# Redesigning an antibody against a TusA family sulfurtransferase

The target is a sulfurtransferase TusA family protein from a Gammaproteobacteria bacterium: MNPDKNTLDTIGLLCPIPLIRAQDFVRELAPGTKFLLLASDPGVYYDIPAWCRMHGHELVSVEETQSECVIQMWIQTANKA

The starting antibody Fv, numbered sequentially along each chain: VH: EVQLQESGAELVRPGTSVKMSCKAAGYTSTIYFIGWVKQRPGHGLEWIGDILIKRSYTNYNEKFKGKATLTADTSSSTAYMQLSSLTSEDSALYYCARIEIPRGFALAYWGQGTLVTVSA VL: DIVMTQSPASLSASVGETVTITCRASENINKFLTWYQQKQGKSPQLLVYNANNLFEGVPSRFSGSGSGTQFSLKINSLQPEDFGSYYCQHQDYYLSTFGTGTKLEIK

The predicted pose of the binder on its target:
């Protein structure tokens, strides 16, 4: 994983904070940009897909690390700003 | 390919409980999100609830709270549903299905169903 | 809670015809709608998610449309294997409701 450009780390934060941070993060990204959301609170399994559907973002993939239970969501921002 | 194998048919008496299982077979993802659906003739499909196996994170249809209990065993990739205080209204075919988070939480892969018959 | 009403409840059509099945939500559900097909004696199968996205392996003669409260499933050039029941479903992460169902009989 390359965290230096388009990674938003919300590990340790409880819902709804990861969602709020994602909303702020996306405002600074160009349309059609992929970014990685890192989280630990399982509430993101509900919050983030709902947010993507409402705003036209694509949830590209959802995975979870086995040993540390880090949730990894790849998201592509909507093509329209 | 993911396959969901449900436990066999149950013939049970009113007032008792029944526990059924849903085991994933074949390839597994890192995330196992299982939904449960009831089907009676003339009543279509009813959503019961869902469980995220690894986290035991559950969500229930209000209608089924107190009736259904969802549990899981992560080591065997098996979800369970227990129905309590059985009545004839609980006689139905019960499906488990795998929820696909990136696909709008759609029920993408379905088990074959467990038939429960509640008989006096 | 949200009520999902399908129409027609049943439908007969010939092979080669085009049919449309509708699903109405009692309130705005945006695009949070899924379509399933259930052939007689079989488990349901996913057809369309998020109103208009075709699931892998589903024939292109199936298409979904709509948003808000009115949704449609269209089947172009009906085939004999399309016989069965069709259900819509609203999924709002904490609440899920199935439609009343549409039975499609092929002459």
């Amino acid at each position: 994983m390359n965290p230096d450009k388009n990674t938003l780390d919300t590990i340790g934060l409880l819902c709804p904070i990861p969602l709020i941070r994602a909303q702020d993060f996306v405002r600074e990204l160009a349309p059609g940009t992929k970014f990685l959301l890192l989280a630990s609170d399982p509430g993101v399994y509900y919050d983030i897909p709902a947010w993507c559907r409402m705003h036209g973002h694509e949830l590209v993939s959802v995975e979870e690390t086995q040993s540390e239970c880090v949730i990894q969501m790849w998201i592509q921002t909507a093509n329209k700003a | 390919e993911v396959q969901l194998q449900e436990s066999g048919a149950e013939l049970v008496r009113p007032g008792t409980s029944v526990k059924m299982s849903c085991k994933a077979a074949g390839y597994t993802s890192t995330i196992y999100f299982i939904g449960w659906v009831k089907q009676r003739p003339g009543h279509g499909l009813e959503w019961i609830g869902d469980i995220l196996i690894k986290r035991s994170y559950t969500n229930y249809n209000e209608k089924f709270k107190g009736k259904a209990t969802l549990t899981a065993d992560t080591s065997s990739s098996t979800a369970y549903m227990q129905l309590s205080s059985l009545t004839s209204e609980d006689s139905a075919l019960y499906y488990c299905a795998r929820i696909e988070i990136p696909r709008g939480f759609a029920l993408a892969y379905w088990g074959q169903g467990t038939l429960v018959t509640v008989s006096a | 809670d949200i009520v999902m009403t399908q129409s027609p409840a049943s439908l007969s059509a010939s092979v080669g015809e085009t049919v449309t099945i509708t699903c109405r939500a009692s309130e705005n559900i945006n695009k949070f709608l899924t379509w399933y097909q259930q052939k007689q004696g079989k488990s349901p199968q996913l057809l369309v998610y998020n109103a208009n996205n075709l699931f892998e392996g589903v024939p292109s003669r199936f298409s979904g449309s709509g948003s808000g409260t009115q949704f449609s499933l269209k089947i172009n050039s009906l085939q004999p294997e399309d016989f069965g029941s069709y259900y819509c479903q609203h999924q709002d992460y904490y609440l899920s409701t199935f439609g009343t169902g549409t039975k499609l009989e092929i002459k």

Every structure here is computed, and every binding outcome is inferred from those models rather than measured.

## The target helix around Y46

Step 1. What happens with heavy D50Y and light F32Y/Y93S?

Prediction: a large loss of predicted binding. Originally, heavy D50 hydrogen-bonds to target Y46, light F32 rests against target R53, and light Y93 spans target Y46, P49, A50 and R53. Serine probably cannot cover that surface, but the variant has no reliable pose, and no single change can be blamed.

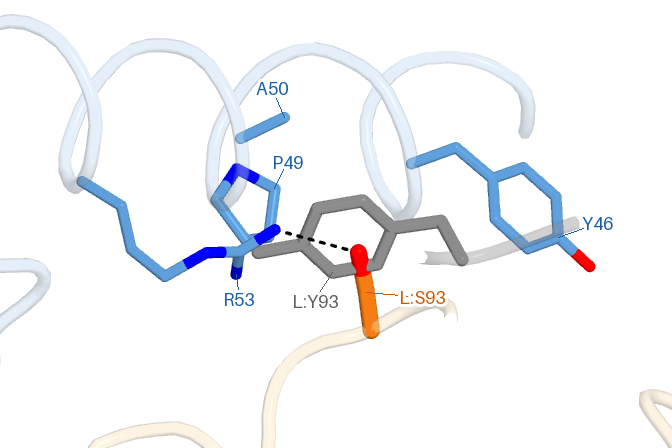
Light Y93S near target Y46, P49, A50 and R53, with the old side chain gray, the new one orange and target residues blue. These views use one predicted model apiece and draw its polar contacts as dashes; the discussion ignores those that don't recur across predictions.

Step 2. How does heavy Y57R with light Y93W/Y94T fare?

Prediction: modelled binding is reduced. Heavy 57 still meets target Y46, but light T94 lets go of it. Light W93 contacts only target A50, losing tyrosine's hydrogen bond to target R53. Thinner coverage of the helix may explain the result.

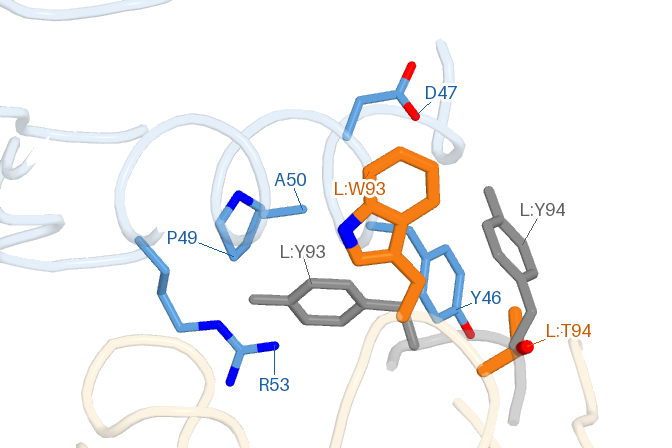
Light Y93W/Y94T beside target Y46, A50 and R53.

## CDR-H2, CDR-H3 and the target's strands and helix

Step 3. What does heavy R55Y do to the starting design?

Prediction: computed binding is essentially unchanged. Arginine forms a salt bridge with target E64 and hydrogen-bonds to the backbone of target S40 and C69. Tyrosine instead lies against target P42 and E64, hydrogen-bonding to the latter, while heavy K54 loses its backbone hydrogen bonds. The exchange appears to balance out.

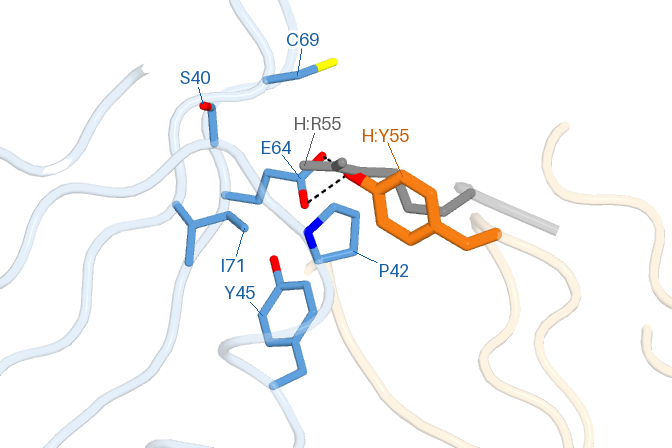
Heavy R55Y among target S40, P42, E64 and C69.

Step 4. What follows from heavy G104S?

Prediction: the change is predicted to impair binding. This CDR-H3 glycine only grazes target R53, and the serine variant cannot be placed confidently. Contacts offer little explanation; perhaps the loop needs glycine's small size or backbone freedom.

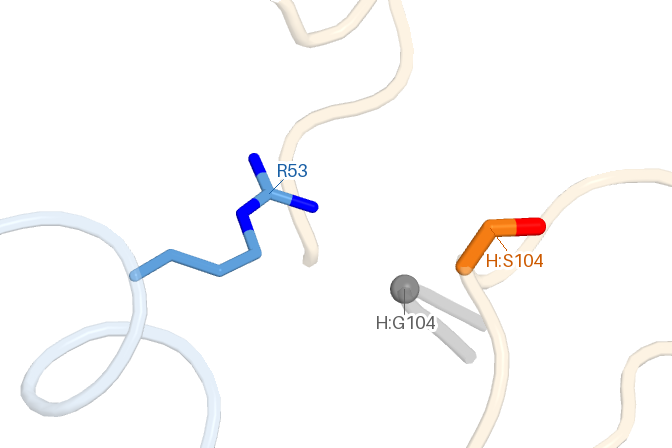
Heavy G104S near target R53.

Step 5. How does heavy K54R/R55H compare?

Prediction: predicted affinity increases, making this the current lead. Heavy R54 retains lysine's salt bridge with target E64 and hydrogen bonds to the backbone of target T65 and Q66, and adds packing against target E64, Q66 and C69. Heavy H55 behaves much like the tyrosine of step 3. Arginine's broad, flat tip may help, though neither change is tested alone.

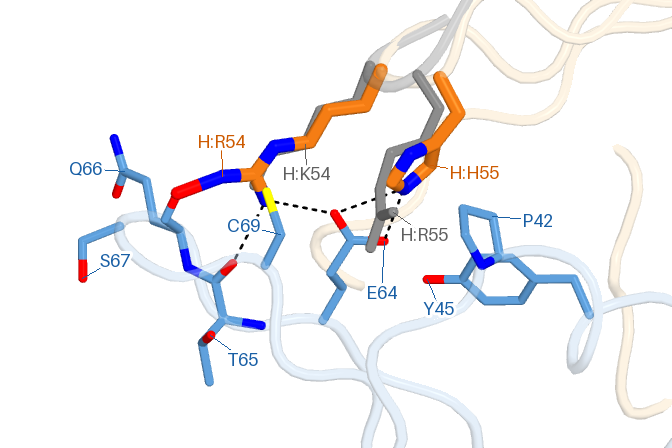
Heavy K54R/R55H beside target P42, E64, T65, Q66 and C69.

## Around target R53, Y46 and E64

Step 6. What is the effect of light F32S?

Prediction: a predicted loss against the current lead. Serine replaces the CDR-L1 ring's packing on target R53 with a hydrogen bond. Elsewhere, the heavy G104 backbone loses its hydrogen bond to that arginine, and heavy R54 stops packing against target Q66. These knock-on shifts may matter as much as the missing ring.

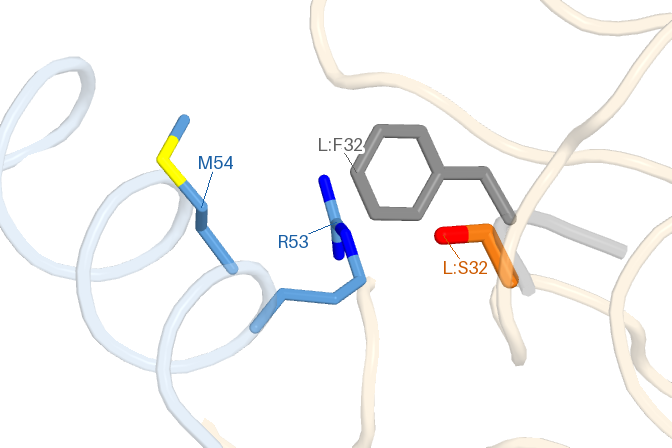
Light F32S beside target R53 and M54.

Step 7. Where does heavy F105W leave the design?

Prediction: predicted affinity holds about level. The larger CDR-H3 ring contacts target Y46, whereas phenylalanine contacts target P49. This looks like an even trade along the helix, and the current lead keeps phenylalanine.

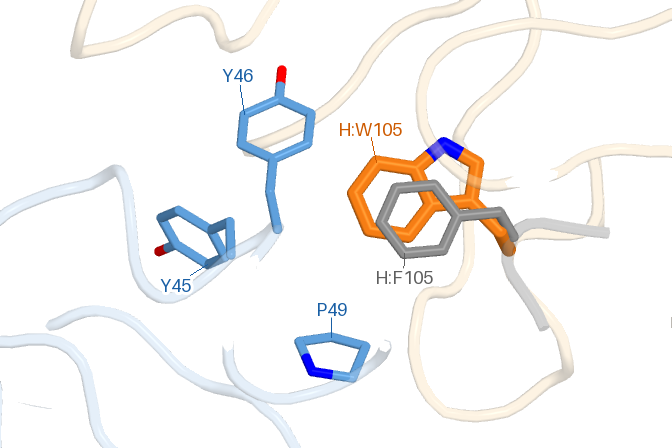
Heavy F105W near target Y45, Y46 and P49.

Step 8. What comes of heavy R54L with light N50D?

Prediction: the pair is predicted to diminish binding. Light D50 turns a hydrogen bond with target R53 into a salt bridge. Heavy L54 still touches target E64 and Q66, but its hydrocarbon side chain cannot supply arginine's salt bridge or hydrogen bonds. That sacrifice plausibly outweighs the new charge pair.

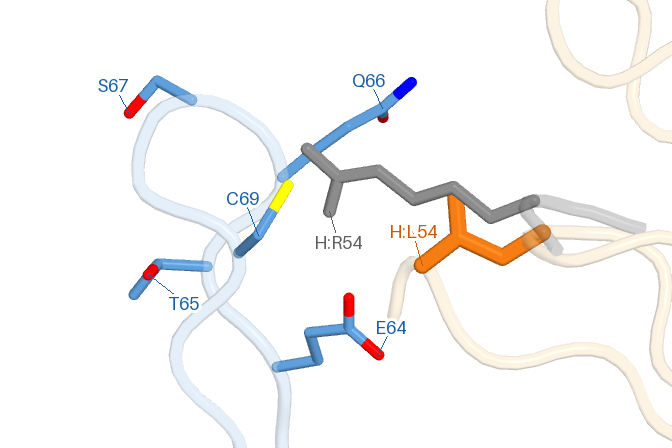
Heavy R54L near target E64, T65, Q66 and C69.

## The heavy loops and the target strand

Step 9. How does heavy T30Y/F33I/L52V perform?

Prediction: predicted binding is improved, and this becomes the current lead. Heavy T30 only brushes target E63 and E64, while tyrosine reaches target Q66 to pack and hydrogen-bond. Heavy 33 shifts from target Y46 to Y45, and heavy V52 touches both rings. The smaller side chains may let the helix settle in, since heavy D50 gains a hydrogen bond to target Y46. Heavy P102, meanwhile, loses contact with the strand.

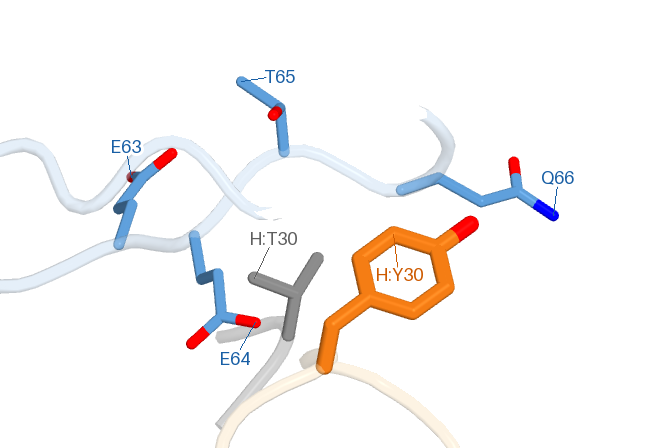
Heavy T30Y beside target E63, E64, T65 and Q66.

Step 10. What happens with heavy I31R/I101V?

Prediction: predicted affinity decreases sharply. Both isoleucines sit against target Y45 and V62, with heavy I31 also reaching target E63 and E64, and heavy I101 reaching target P49. Adding charge and trimming bulk could disrupt this hydrophobic patch, although no trustworthy pose emerges to show how.

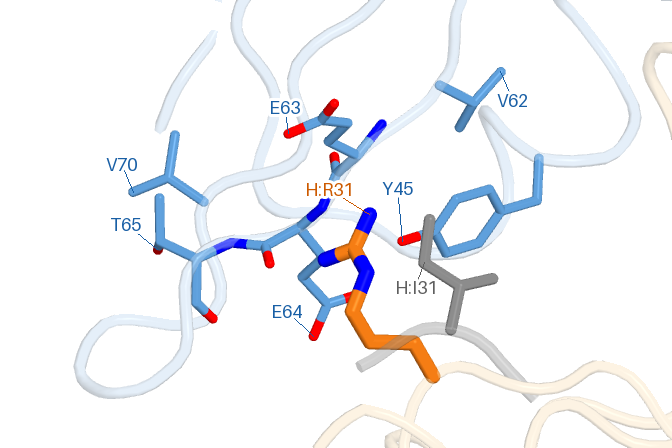
Heavy I31R, overlaid on the earlier design's pose, near target Y45, V62, E63 and E64.

Step 11. What does heavy P102L do?

Prediction: this change is predicted to boost binding, and it joins the current lead. The CDR-H3 proline has no lasting target contact, whereas leucine settles against target L59 and V62. Its longer nonpolar side chain probably buries more of the strand's greasy surface.

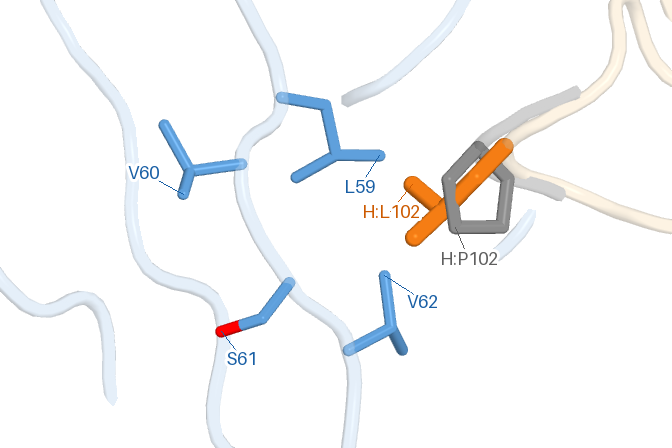
Heavy P102L along target L59, V60, S61 and V62.

## The CDR-H1 and CDR-L1 edges

Step 12. What follows from the reversion heavy Y30T?

Prediction: modelled binding stays about the same. Threonine still contacts target Q66, but hydrogen-bonds to the backbone of target E64 instead. Either side chain seems adequate, suggesting that step 9's predicted gain may owe more to its other changes. The current lead keeps tyrosine.

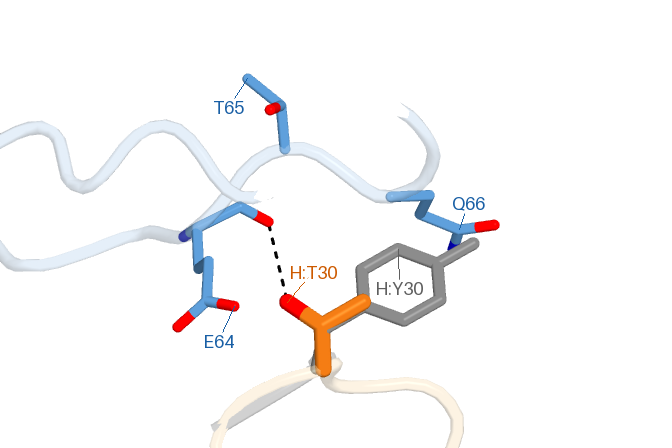
Heavy Y30T near target E64, T65 and Q66.

Step 13. How does heavy Y30T fare alongside light N30S/K31N?

Prediction: no clear predicted gain or loss, so nothing is carried forward. Heavy T30 repeats its step 12 contacts. Light 30 stays clear of the target, and light N31 just skims target R53, so these positions probably contribute little.

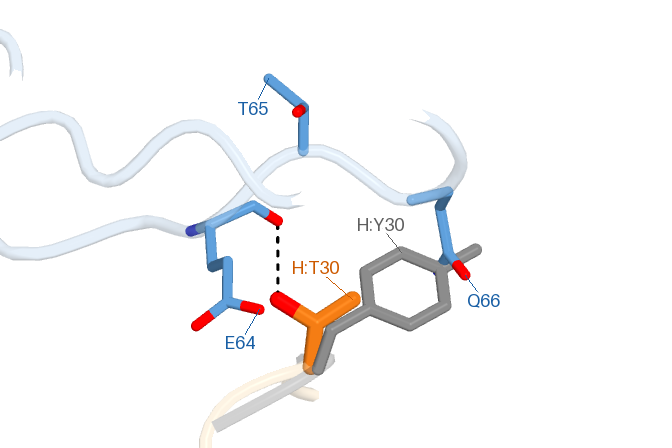
Heavy Y30T beside target E64, T65 and Q66.

Step 14. What does light F32S do in the current lead?

Prediction: predicted binding is roughly unchanged, and phenylalanine stays. Unlike in step 6, serine both hydrogen-bonds to target R53 and packs against it, with no contacts lost elsewhere. The ring's value apparently depends on the surrounding interface.

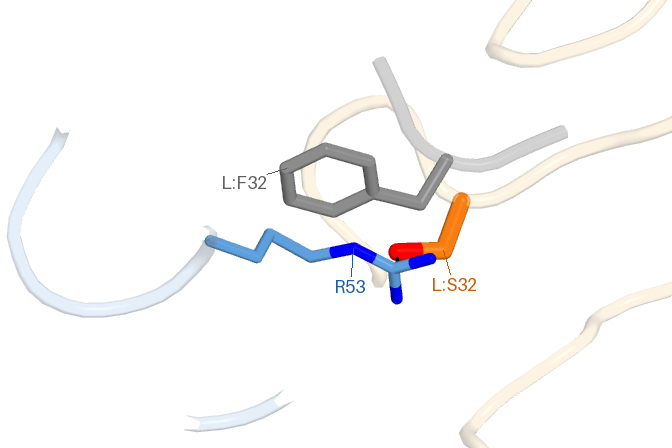
Light F32S next to target R53.

Step 15. What comes of heavy R54K/L102N with light F32L?

Prediction: a steep predicted loss. Light L32 maintains contact with target R53. Heavy K54 keeps the salt bridge to target E64, but both it and heavy Y30 lose target Q66. Polar heavy N102 only skirts target L59 and V60, giving up leucine's packing. The heavy changes are the likelier causes, consistent with steps 5 and 11.

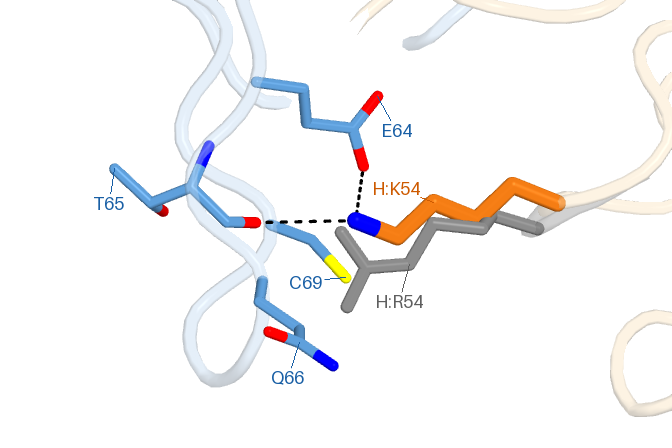
Heavy R54K near target E64, T65, Q66 and C69.

## The complete interface

The best design overall comes from step 11 and carries heavy T30Y/F33I/L52V/K54R/R55H/P102L with the original light chain. It is predicted to bind far better than the start, with a confidently modelled interface.

Its sequence: VH: EVQLQESGAELVRPGTSVKMSCKAAGYTSYIYIIGWVKQRPGHGLEWIGDIVIRHSYTNYNEKFKGKATLTADTSSSTAYMQLSSLTSEDSALYYCARIEILRGFALAYWGQGTLVTVSA VL: DIVMTQSPASLSASVGETVTITCRASENINKFLTWYQQKQGKSPQLLVYNANNLFEGVPSRFSGSGSGTQFSLKINSLQPEDFGSYYCQHQDYYLSTFGTGTKLEIK

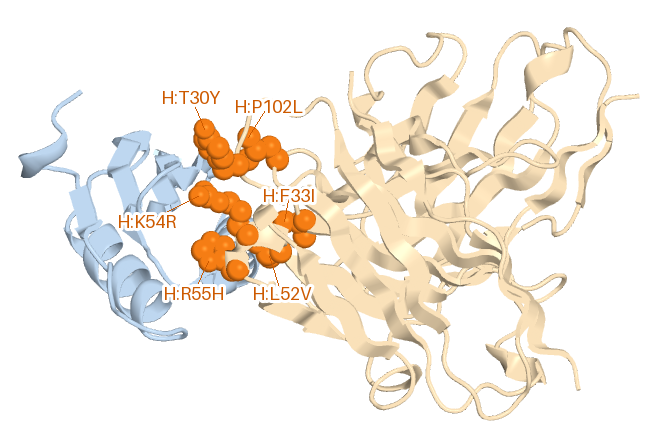
The final complex, with the target pale blue, the binder pale orange and side chains that differ from the start as orange spheres.

The predictions favor nonpolar side chains against target Y45, L59 and V62: isoleucine at heavy 31 and 101, and leucine at heavy 102, the only predicted gain traced to a single change. At target E64 to Q66, they favor heavy R54, which combines charge, hydrogen bonding and packing, with histidine beside it at heavy 55.

Along the helix, the favored arrangement surrounds target Y46 with heavy D50, V52, Y57 and F105 and light Y94, while heavy I33 meets target Y45 and light Y93 covers target P49, A50 and R53. Heavy 30 and 105 and light 30 and 31 appear more forgiving, and light 32 depends on context.

The models argue against replacing heavy G104 with serine. They also discourage charged or polar residues at heavy 31 and 102, leucine at heavy 54 and replacing light Y93, though those warnings come from combined changes.